Side-chain swaps in a nanobody against a Streptomyces DUF3263 protein

The target is a DUF3263 domain-containing protein from Streptomyces: MTLPDPEAGSPPPPAGEPAAVPCEPSVLQTIGIRYVLAVAARNLAPSARDRVIREDLGISPTAYFQLLNALLDSVDSLKVDPVTVYRLRRIRDSRREAREGDTP

The starting nanobody, numbered sequentially rather than by an antibody scheme: QVQLQESGGGLVQAGGSLRLSCTTSGLTSNTFALSWFRQAPGEEREFVGAILWRSGRTDYADSVKGRFTISRDNAKNTFYLQMNSLKTEDTAVYYCAAQAIDYRTLTLVVGYWGQGTQVTVSS

This is the structural model for those sequences.
Amino acid sequence: MTLPDPEAGSPPPPAGEPAAVPCEPSVLQTIGIRYVLAVAARNLAPSARDRVIREDLGISPTAYFQLLNALLDSVDSLKVDPVTVYRLRRIRDSRREAREGDTP
Amino acid sequence: QVQLQESGGGLVQAGGSLRLSCTTSGLTSNTFALSWFRQAPGEEREFVGAILWRSGRTDYADSVKGRFTISRDNAKNTFYLQMNSLKTEDTAVYYCAAQAIDYRTLTLVVGYWGQGTQVTVSS
């Protein structure tokens, strides 16, 4: 019986400190991130890509690309699939640099 | 309220077969997949396979491809894991989970877990 910790006045219960800050993506988050990245990684033609987005993820292509862009900036996506993330980041960053170079 | 309940676990000899069931209720409209995971003692929970909600397409971990099959019965709100050619390394607690995308709050993939069912494969 260890309900009270005799060494502490009012010990917090917190077995495992888990609620504070997750440093690693959960196993569900890991698999979900992989599904989102996989669509972009396949380099499908736009109409096929949009169909896969709707059929496999159940979201619109507009929502998908918003989600994808946010994931590409996250640490969690790098932990899940760094090769794909770096490749997609390079493509995105190259297009951003071209646009910024065109608008002085 | 989202709820998932696994059943069908038990003891089976290596080379044998076992079918797990996951009965679901209250799934959200943004649910995109039902998944199976497993966890052996002292190990992290690992992905086994999934069935995608709209397309019905299935996906499997390499360690189980060709041996495990996921199917669904929408009339019963139930998804299945058929496990064939079982090996001792398949011994684990098996969990089903529902996965959803919440694109309004950014990249959060949220999920709901069942309570788990024990599968023990003896040699």
């Amino acid at each position: 019986m260890t309900l009270p910790d005799p060494e502490a006045g009012s010990p917090p219960p917190p077995a495992g400190e888990p609620a504070a800050v997750p440093c690693e993506p959960s196993v569900l988050q890991t698999i979900g991130i992989r599904y989102v990245l996989a669509v972009a990684a396949r380099n499908l033609a736009p109409s096929a890509r949009d169909r896969v987005i709707r059929e496999d993820l159940g979201i619109s292509p507009t929502a998908y690309f918003q989600l994808l862009n946010a994931l590409l900036d996250s640490v969690d996506s790098l932990k899940v699939d760094p090769v794909t993330v770096y490749r997609l980041r390079r493509i995105r960053d190259s297009r951003r640099e071209a646009r910024e170079g065109d608008t002085p | 309220q989202v709820q998932l309940q696994e059943s069908g676990g038990g003891l089976v000899q290596a080379g044998g077969s076992l079918r797990l069931s996951c009965t679901t209720s209250g799934l959200t409209s943004n649910t995109f997949a039902l998944s199976w995971f497993r966890q052996a003692p002292g190990e992290e929970r690992e992905f086994v396979g999934a069935i995608l909600w709209r397309s019905g397409r299935t996906d499997y971990a390499d360690s189980v491809k060709g041996r495990f099959t996921i199917s669904r019965d929408n009339a019963k709100n139930t998804f299945y894991l058929q496990m064939n050619s079982l090996k001792t390394e398949d011994t684990a607690v098996y969990y089903c989970a529902a996965q959803a995308i919440d694109y309004r709050t950014l990249t959060l993939v949220v999920g709901y877990w069942g309570q788990g069912t024990q599968v023990t494969v003896s040699s």

All structures and binding effects here are computed predictions that await experimental testing.

Binder residues Ala98 and Gly111, in CDR3, only graze target Leu28. With valine in place of Ala98 and threonine in place of Gly111, do we lose affinity? Yes, predicted affinity falls sharply. No reliable bound structure emerges. One or both positions may lack room for a branched side chain.

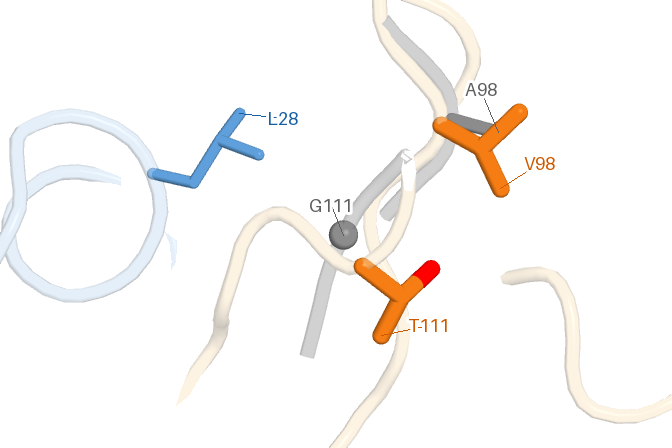
Valine in place of Ala98 and threonine in place of Gly111 near target Leu28, with old side chains gray, new ones orange and target residues blue. The close-ups each come from a single predicted structure, whose polar contacts are dashed; the text counts only contacts that most of the models share.

Binder Leu52, in CDR2, rests against target Tyr35 and Asp56. Does a candidate with methionine in place of Leu52 and proline in place of Gly111 bind more tightly than the parent sequence? No, it is predicted to bind less tightly. Met52 keeps both partners, but Pro111 leaves target Leu28 and the binder shifts. Either swap could be responsible.

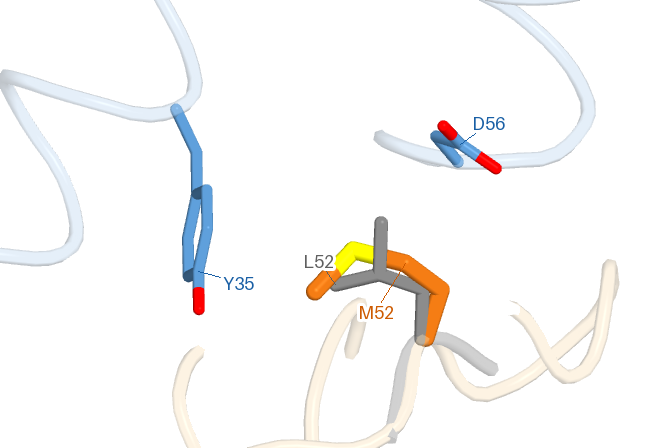
Methionine in place of Leu52, beside target Tyr35 and Asp56.

Binder Gln99, in CDR3, lies against target Leu28 and hydrogen-bonds to its backbone. If we put leucine in place of Gln99, does binding go down? No, predicted binding goes up. Leu99 still meets Leu28, although the hydrogen bond goes and the shifted binder gives up some other contacts. A nonpolar side chain of this shape probably suits the greasy helix face better. This candidate becomes the parent sequence.

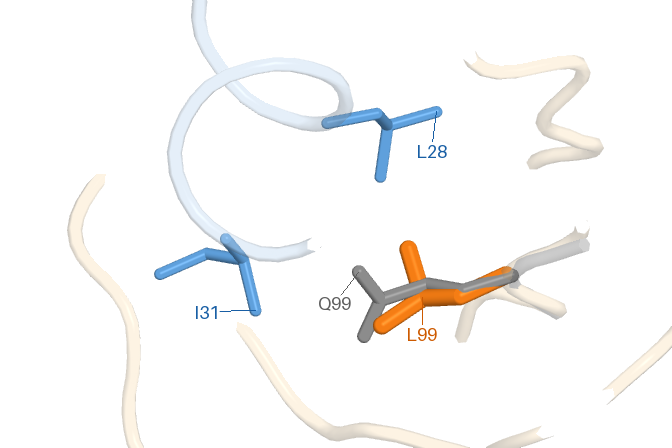
Leucine in place of Gln99, beside target Leu28 and Ile31.

Binder Val110, in CDR3, has no lasting target contact. Will proline in place of Val110 make binding worse? No, the prediction is about equal. Pro110 also stays clear of the target, which may explain the tolerance, while binder Leu106 reaches target Gln66. The swap is not kept.

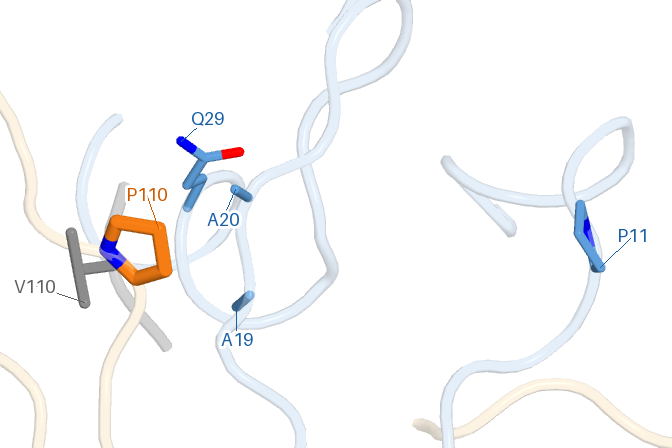
Proline in place of Val110, with target Pro11, Ala19, Ala20 and Gln29.

Binder Arg54, in CDR2, leans on target Glu55, and binder Leu106, in CDR3, brushes target Leu67. Do we lose affinity with alanine in place of Arg54 and methionine in place of Leu106? Yes, computed affinity falls steeply. The binder docks differently, with Ala54 on target Leu57 and Met106 on target Ala63 and Gln66. The arginine may help orient CDR2 at an acidic patch, though its role is not isolated.

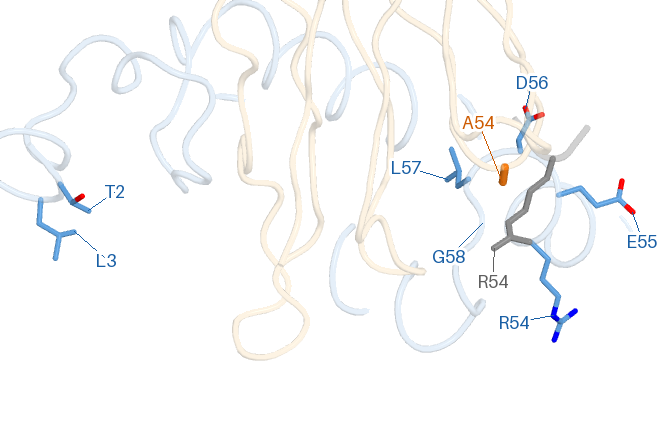
Alanine in place of binder Arg54, near target Glu55, Asp56 and Leu57.

Binder Ile101, in CDR3, touches target Leu57 and Leu67. Does valine in place of Ile101 give tighter binding? No, modelled binding is weaker. Val101 meets target Ile59 instead, and is probably too short to bridge the leucines.

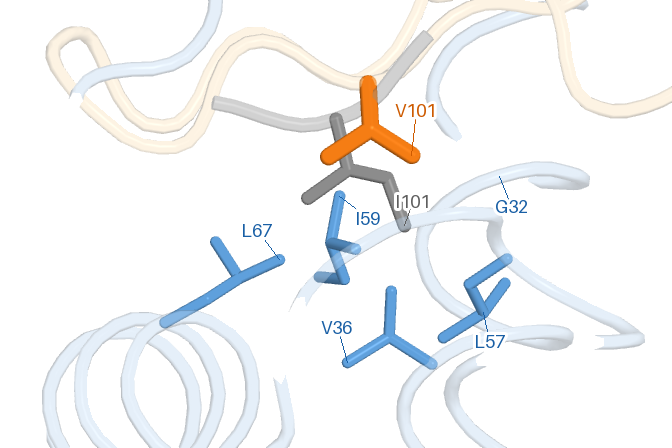
Valine in place of Ile101, among target Leu57, Ile59 and Leu67.

Binder Tyr103, in CDR3, sits against target Ala63. If we introduce lysine in place of Tyr103, does binding drop? No, it is predicted to rise. Lys103 hydrogen-bonds to the backbone of target Gly58 and lies along Ile59, so a flexible chain with an amine tip seems to suit this loop. As the binder settles, its Arg45, Ala97 and Leu99 pick up target Val27, Leu28 and Tyr35, respectively. Lys103 joins the parent sequence.

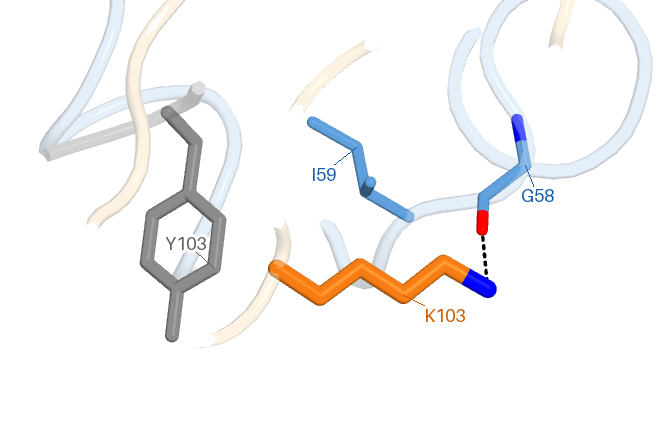
Lysine in place of Tyr103, beside target Gly58 and Ile59.

Binder Leu108, in CDR3, nestles among target Gly32, Ile33 and Leu71, while binder Gly111 skims Leu28. Will a candidate with serine in place of Leu108 and tyrosine in place of Gly111 bind worse? Yes, far worse by prediction. Ser108 only grazes target Glu7 and Leu67. Tyr111 hydrogen-bonds to the backbone of target Leu28 and Gly32, but binder Phe37 and Arg45 lose target Val27. The lost nonpolar packing plausibly outweighs the new bonds.

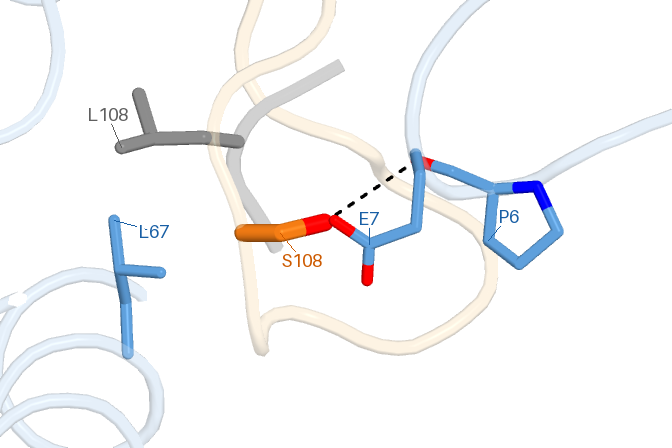
Serine in place of Leu108, with target Pro6, Glu7 and Leu67.

Binder Leu52 contacts target Tyr35 and Asp56, and binder Ala97, in CDR3, contacts Leu28. Do proline in place of Leu52 and serine in place of Ala97 cost affinity? Yes, predicted affinity falls. Ser97 keeps its partner, but Pro52 hardly reaches Tyr35, and binder Asp59 loses its hydrogen bond to that tyrosine. Proline may distort CDR2, though the serine could also contribute.

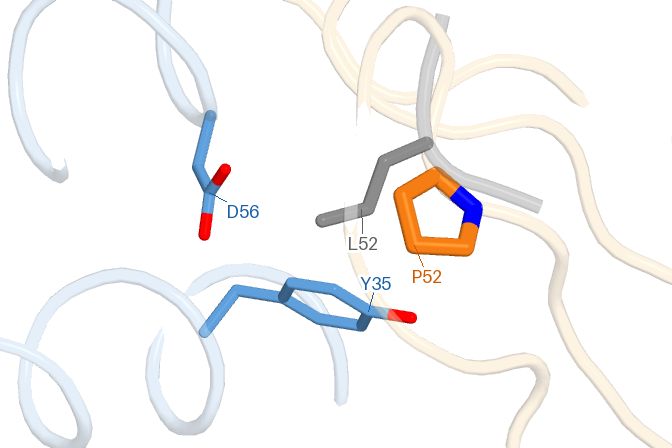
Proline in place of Leu52, near target Tyr35 and Asp56.

In the current parent sequence, Val110 touches target Leu28 and Gln29. Does proline in place of Val110 now bind more tightly? No, about as tightly in the model. Pro110 gives up those contacts, suggesting that they are worth little. The parent sequence stays unchanged.

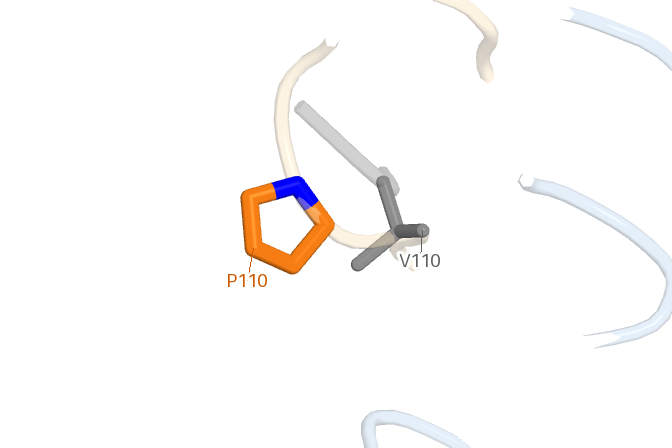
Proline in place of binder Val110, with no target residue near enough to draw.

Binder Thr107, in CDR3, lightly touches target Leu67. With arginine in place of Thr107, does binding go down? No, computed binding holds about steady. Arg107 makes the same faint contact, so its charge probably stays in solvent. The swap is not carried forward.

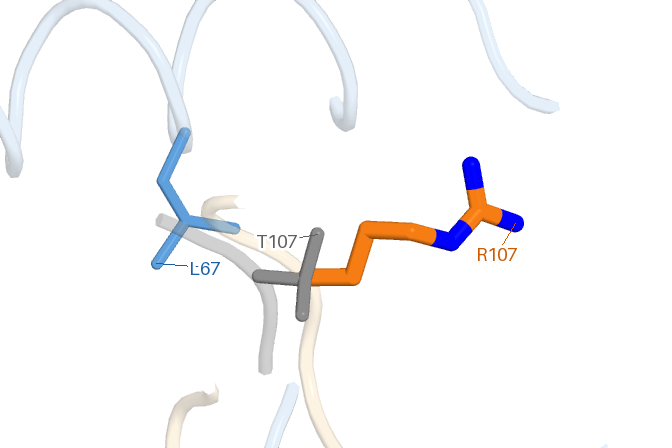
Arginine in place of Thr107, near target Leu67.

Binder Arg54 lies against target Glu55 and Gly58, and its neighbor Ser55 brushes target Glu55 and Asp56. Will phenylalanine in place of Arg54 and aspartate in place of Ser55 make binding worse? Yes, it is expected to be much worse. The binder adopts another orientation, with Phe54 on target Tyr35, Val39, Arg42 and Asp56, and Asp55 without a stable partner. Removing a positive charge and adding a negative one likely suits this acidic stretch poorly.

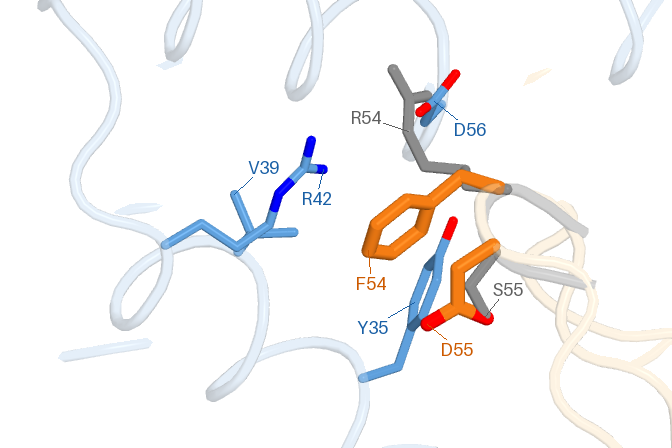
Phenylalanine in place of Arg54 and aspartate in place of Ser55, with target Tyr35, Val39, Arg42 and Asp56.

Binder Phe32, in CDR1, touches target Tyr35 and Leu57, and binder Leu106 now touches target Ala63 and Gln66. Do we lose affinity with leucine in place of Phe32 and proline in place of Leu106? Yes, modelled affinity falls. Pro106 keeps its partners and adds target Leu67, but Leu32 misses Tyr35 and binder Ile101 loses Leu57. Looser packing there may explain the decline.

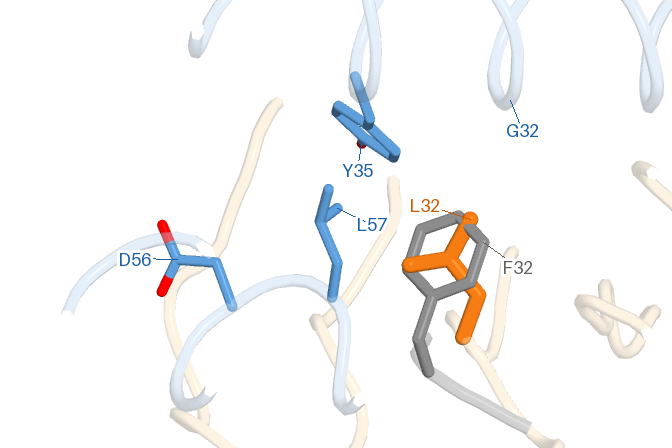
Leucine in place of Phe32, near target Tyr35 and Leu57.

Binder Leu99 lies against target Leu28 and Tyr35, and Leu106 against target Ala63 and Gln66. Does a candidate with tryptophan in place of both Leu99 and Leu106 bind more tightly? No, it is predicted to bind far less tightly. It cannot be placed reliably on the target, perhaps because one or both large rings do not fit.

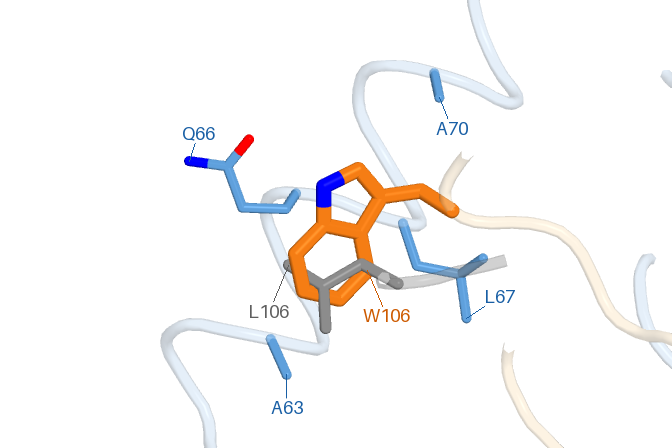
Tryptophan in place of Leu106, with target Ala63, Gln66, Leu67 and Ala70.

Binder Ser35, in CDR1, scarcely reaches target Leu28. If we put glycine in place of Ser35, does binding drop? Yes, predicted binding drops sharply. Gly35 has no lasting contact, and binder Ala97 and Leu99 lose Leu28. The shift also brings like charges together: binder Glu44 near target Glu24, and binder Arg57 near target Arg42. Serine may support the binding surface from within the nanobody.

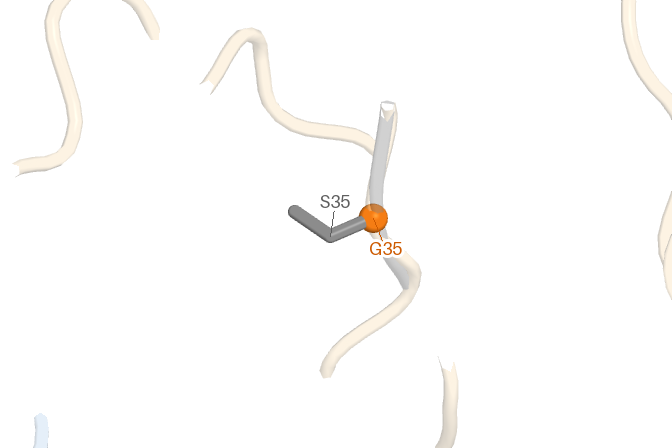
Glycine in place of binder Ser35, with no target residue near enough to draw.

Binder Phe32 spans target Tyr35 and Leu57. Will leucine in place of Phe32, on its own, bind worse? Yes, the prediction is worse. Leu32 keeps only Leu57, and binder Phe37, Leu99 and Ile101 lose target Ile31, Tyr35 and Leu57, respectively. The aromatic ring appears to brace the surrounding packing, and its removal could account for the earlier decline alongside Pro106.

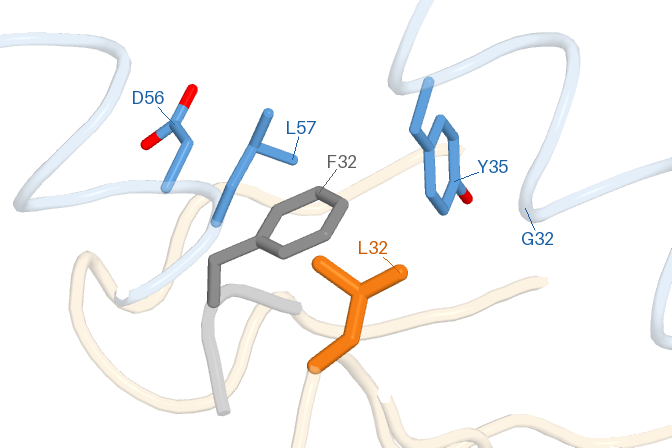
Leucine in place of Phe32, with target Gly32, Tyr35, Asp56 and Leu57.

Binder Trp53, in CDR2, has no stable target contact, while Val110 touches target Leu28 and Gln29. Do arginine in place of Trp53 and proline in place of Val110 cost affinity? No, we gain predicted affinity. Neither new residue holds a target contact, though binder Leu99 adds target Ile31. Proline alone makes little difference, which points to arginine or the combination, but the contacts do not clearly explain why. Both swaps enter the parent sequence.

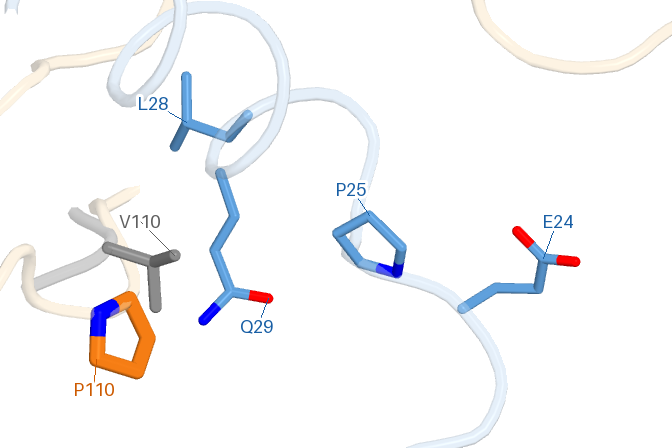
Proline in place of Val110, with target Glu24, Pro25, Leu28 and Gln29.

Binder Asp59, in CDR2, hydrogen-bonds to target Tyr35, and Leu99 touches target Leu28, Ile31 and Tyr35. Do phenylalanine in place of Asp59 and isoleucine in place of Leu99 tighten binding? No, computed binding is much weaker. Phe59 rests on Tyr35 without the hydrogen bond, and binder Ile99 and Phe32 both miss that ring. Binder Arg57 bonds to it instead but approaches the like charge of target Arg42. Disruption around the tyrosine is a likely cause, with neither swap isolated.

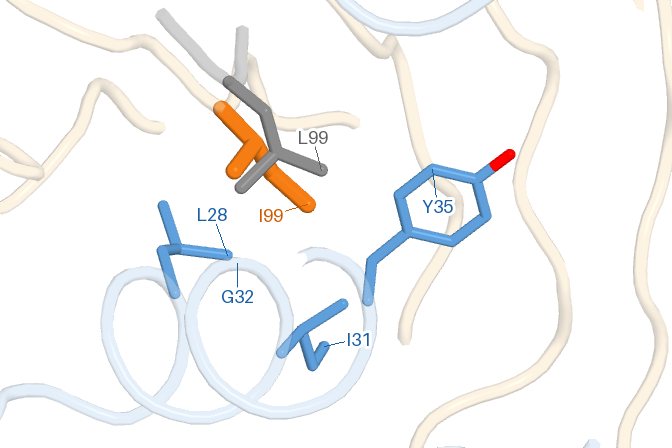
Isoleucine in place of Leu99, with target Leu28, Ile31, Gly32 and Tyr35.

Binder Leu99 still bridges target Leu28, Ile31 and Tyr35. With alanine in place of Leu99, does binding go down? Yes, it is predicted to drop steeply. Ala99 reaches only Leu28, and binder Leu108 loses target Val36 while gaining a backbone hydrogen bond to Gln29. A methyl group is probably too small to fill the space.

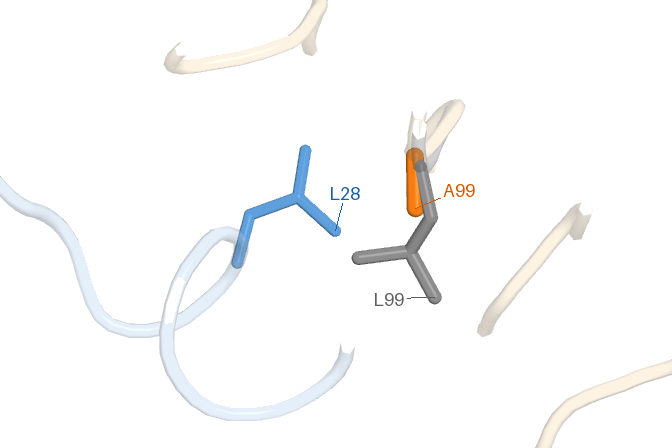
Alanine in place of Leu99, beside target Leu28.

The best design carries arginine in place of Trp53, leucine in place of Gln99, lysine in place of Tyr103 and proline in place of Val110. Its interface is confidently modelled, and it is predicted to bind far better than the starting nanobody.

Its sequence is: QVQLQESGGGLVQAGGSLRLSCTTSGLTSNTFALSWFRQAPGEEREFVGAILRRSGRTDYADSVKGRFTISRDNAKNTFYLQMNSLKTEDTAVYYCAALAIDKRTLTLVPGYWGQGTQVTVSS

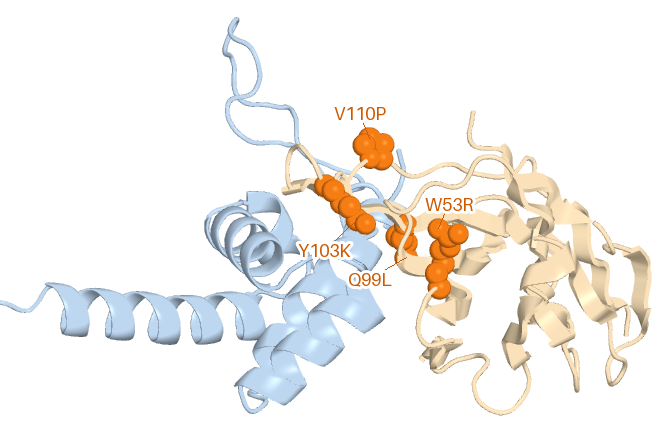
The final complex, with the target pale blue, the binder pale orange and the swapped side chains as orange spheres.

The predictions favor a binder that covers the target's nonpolar helix face with closely fitting side chains. Framework residues Phe37, Arg45, Phe47 and Trp113 together cover target Val27, Leu28 and Ile31. Leucine is the favored residue at binder position 99, where it spans target Leu28, Ile31 and Tyr35. The binder's aromatic Phe32 and aliphatic Ile101 extend the packing to target Leu57, and its Leu108 probably anchors the patch around target Ile33 and Leu71.

Among polar contacts, the predictions favor binder Lys103 reaching the backbone of target Gly58. They also support keeping binder Asp59 bonded to target Tyr35 and binder Arg54 beside target Glu55, although that evidence comes from paired swaps. Binder Arg57 retains a salt bridge to target Asp56. Binder positions 107 and 110 tolerate the swaps tried, and Arg53 is favored together with Pro110. The predictions argue against shrinking binder residues 32, 35, 99 or 101 and, less certainly, against adding bulk at 98, 99 or 111 or making CDR2 more negative.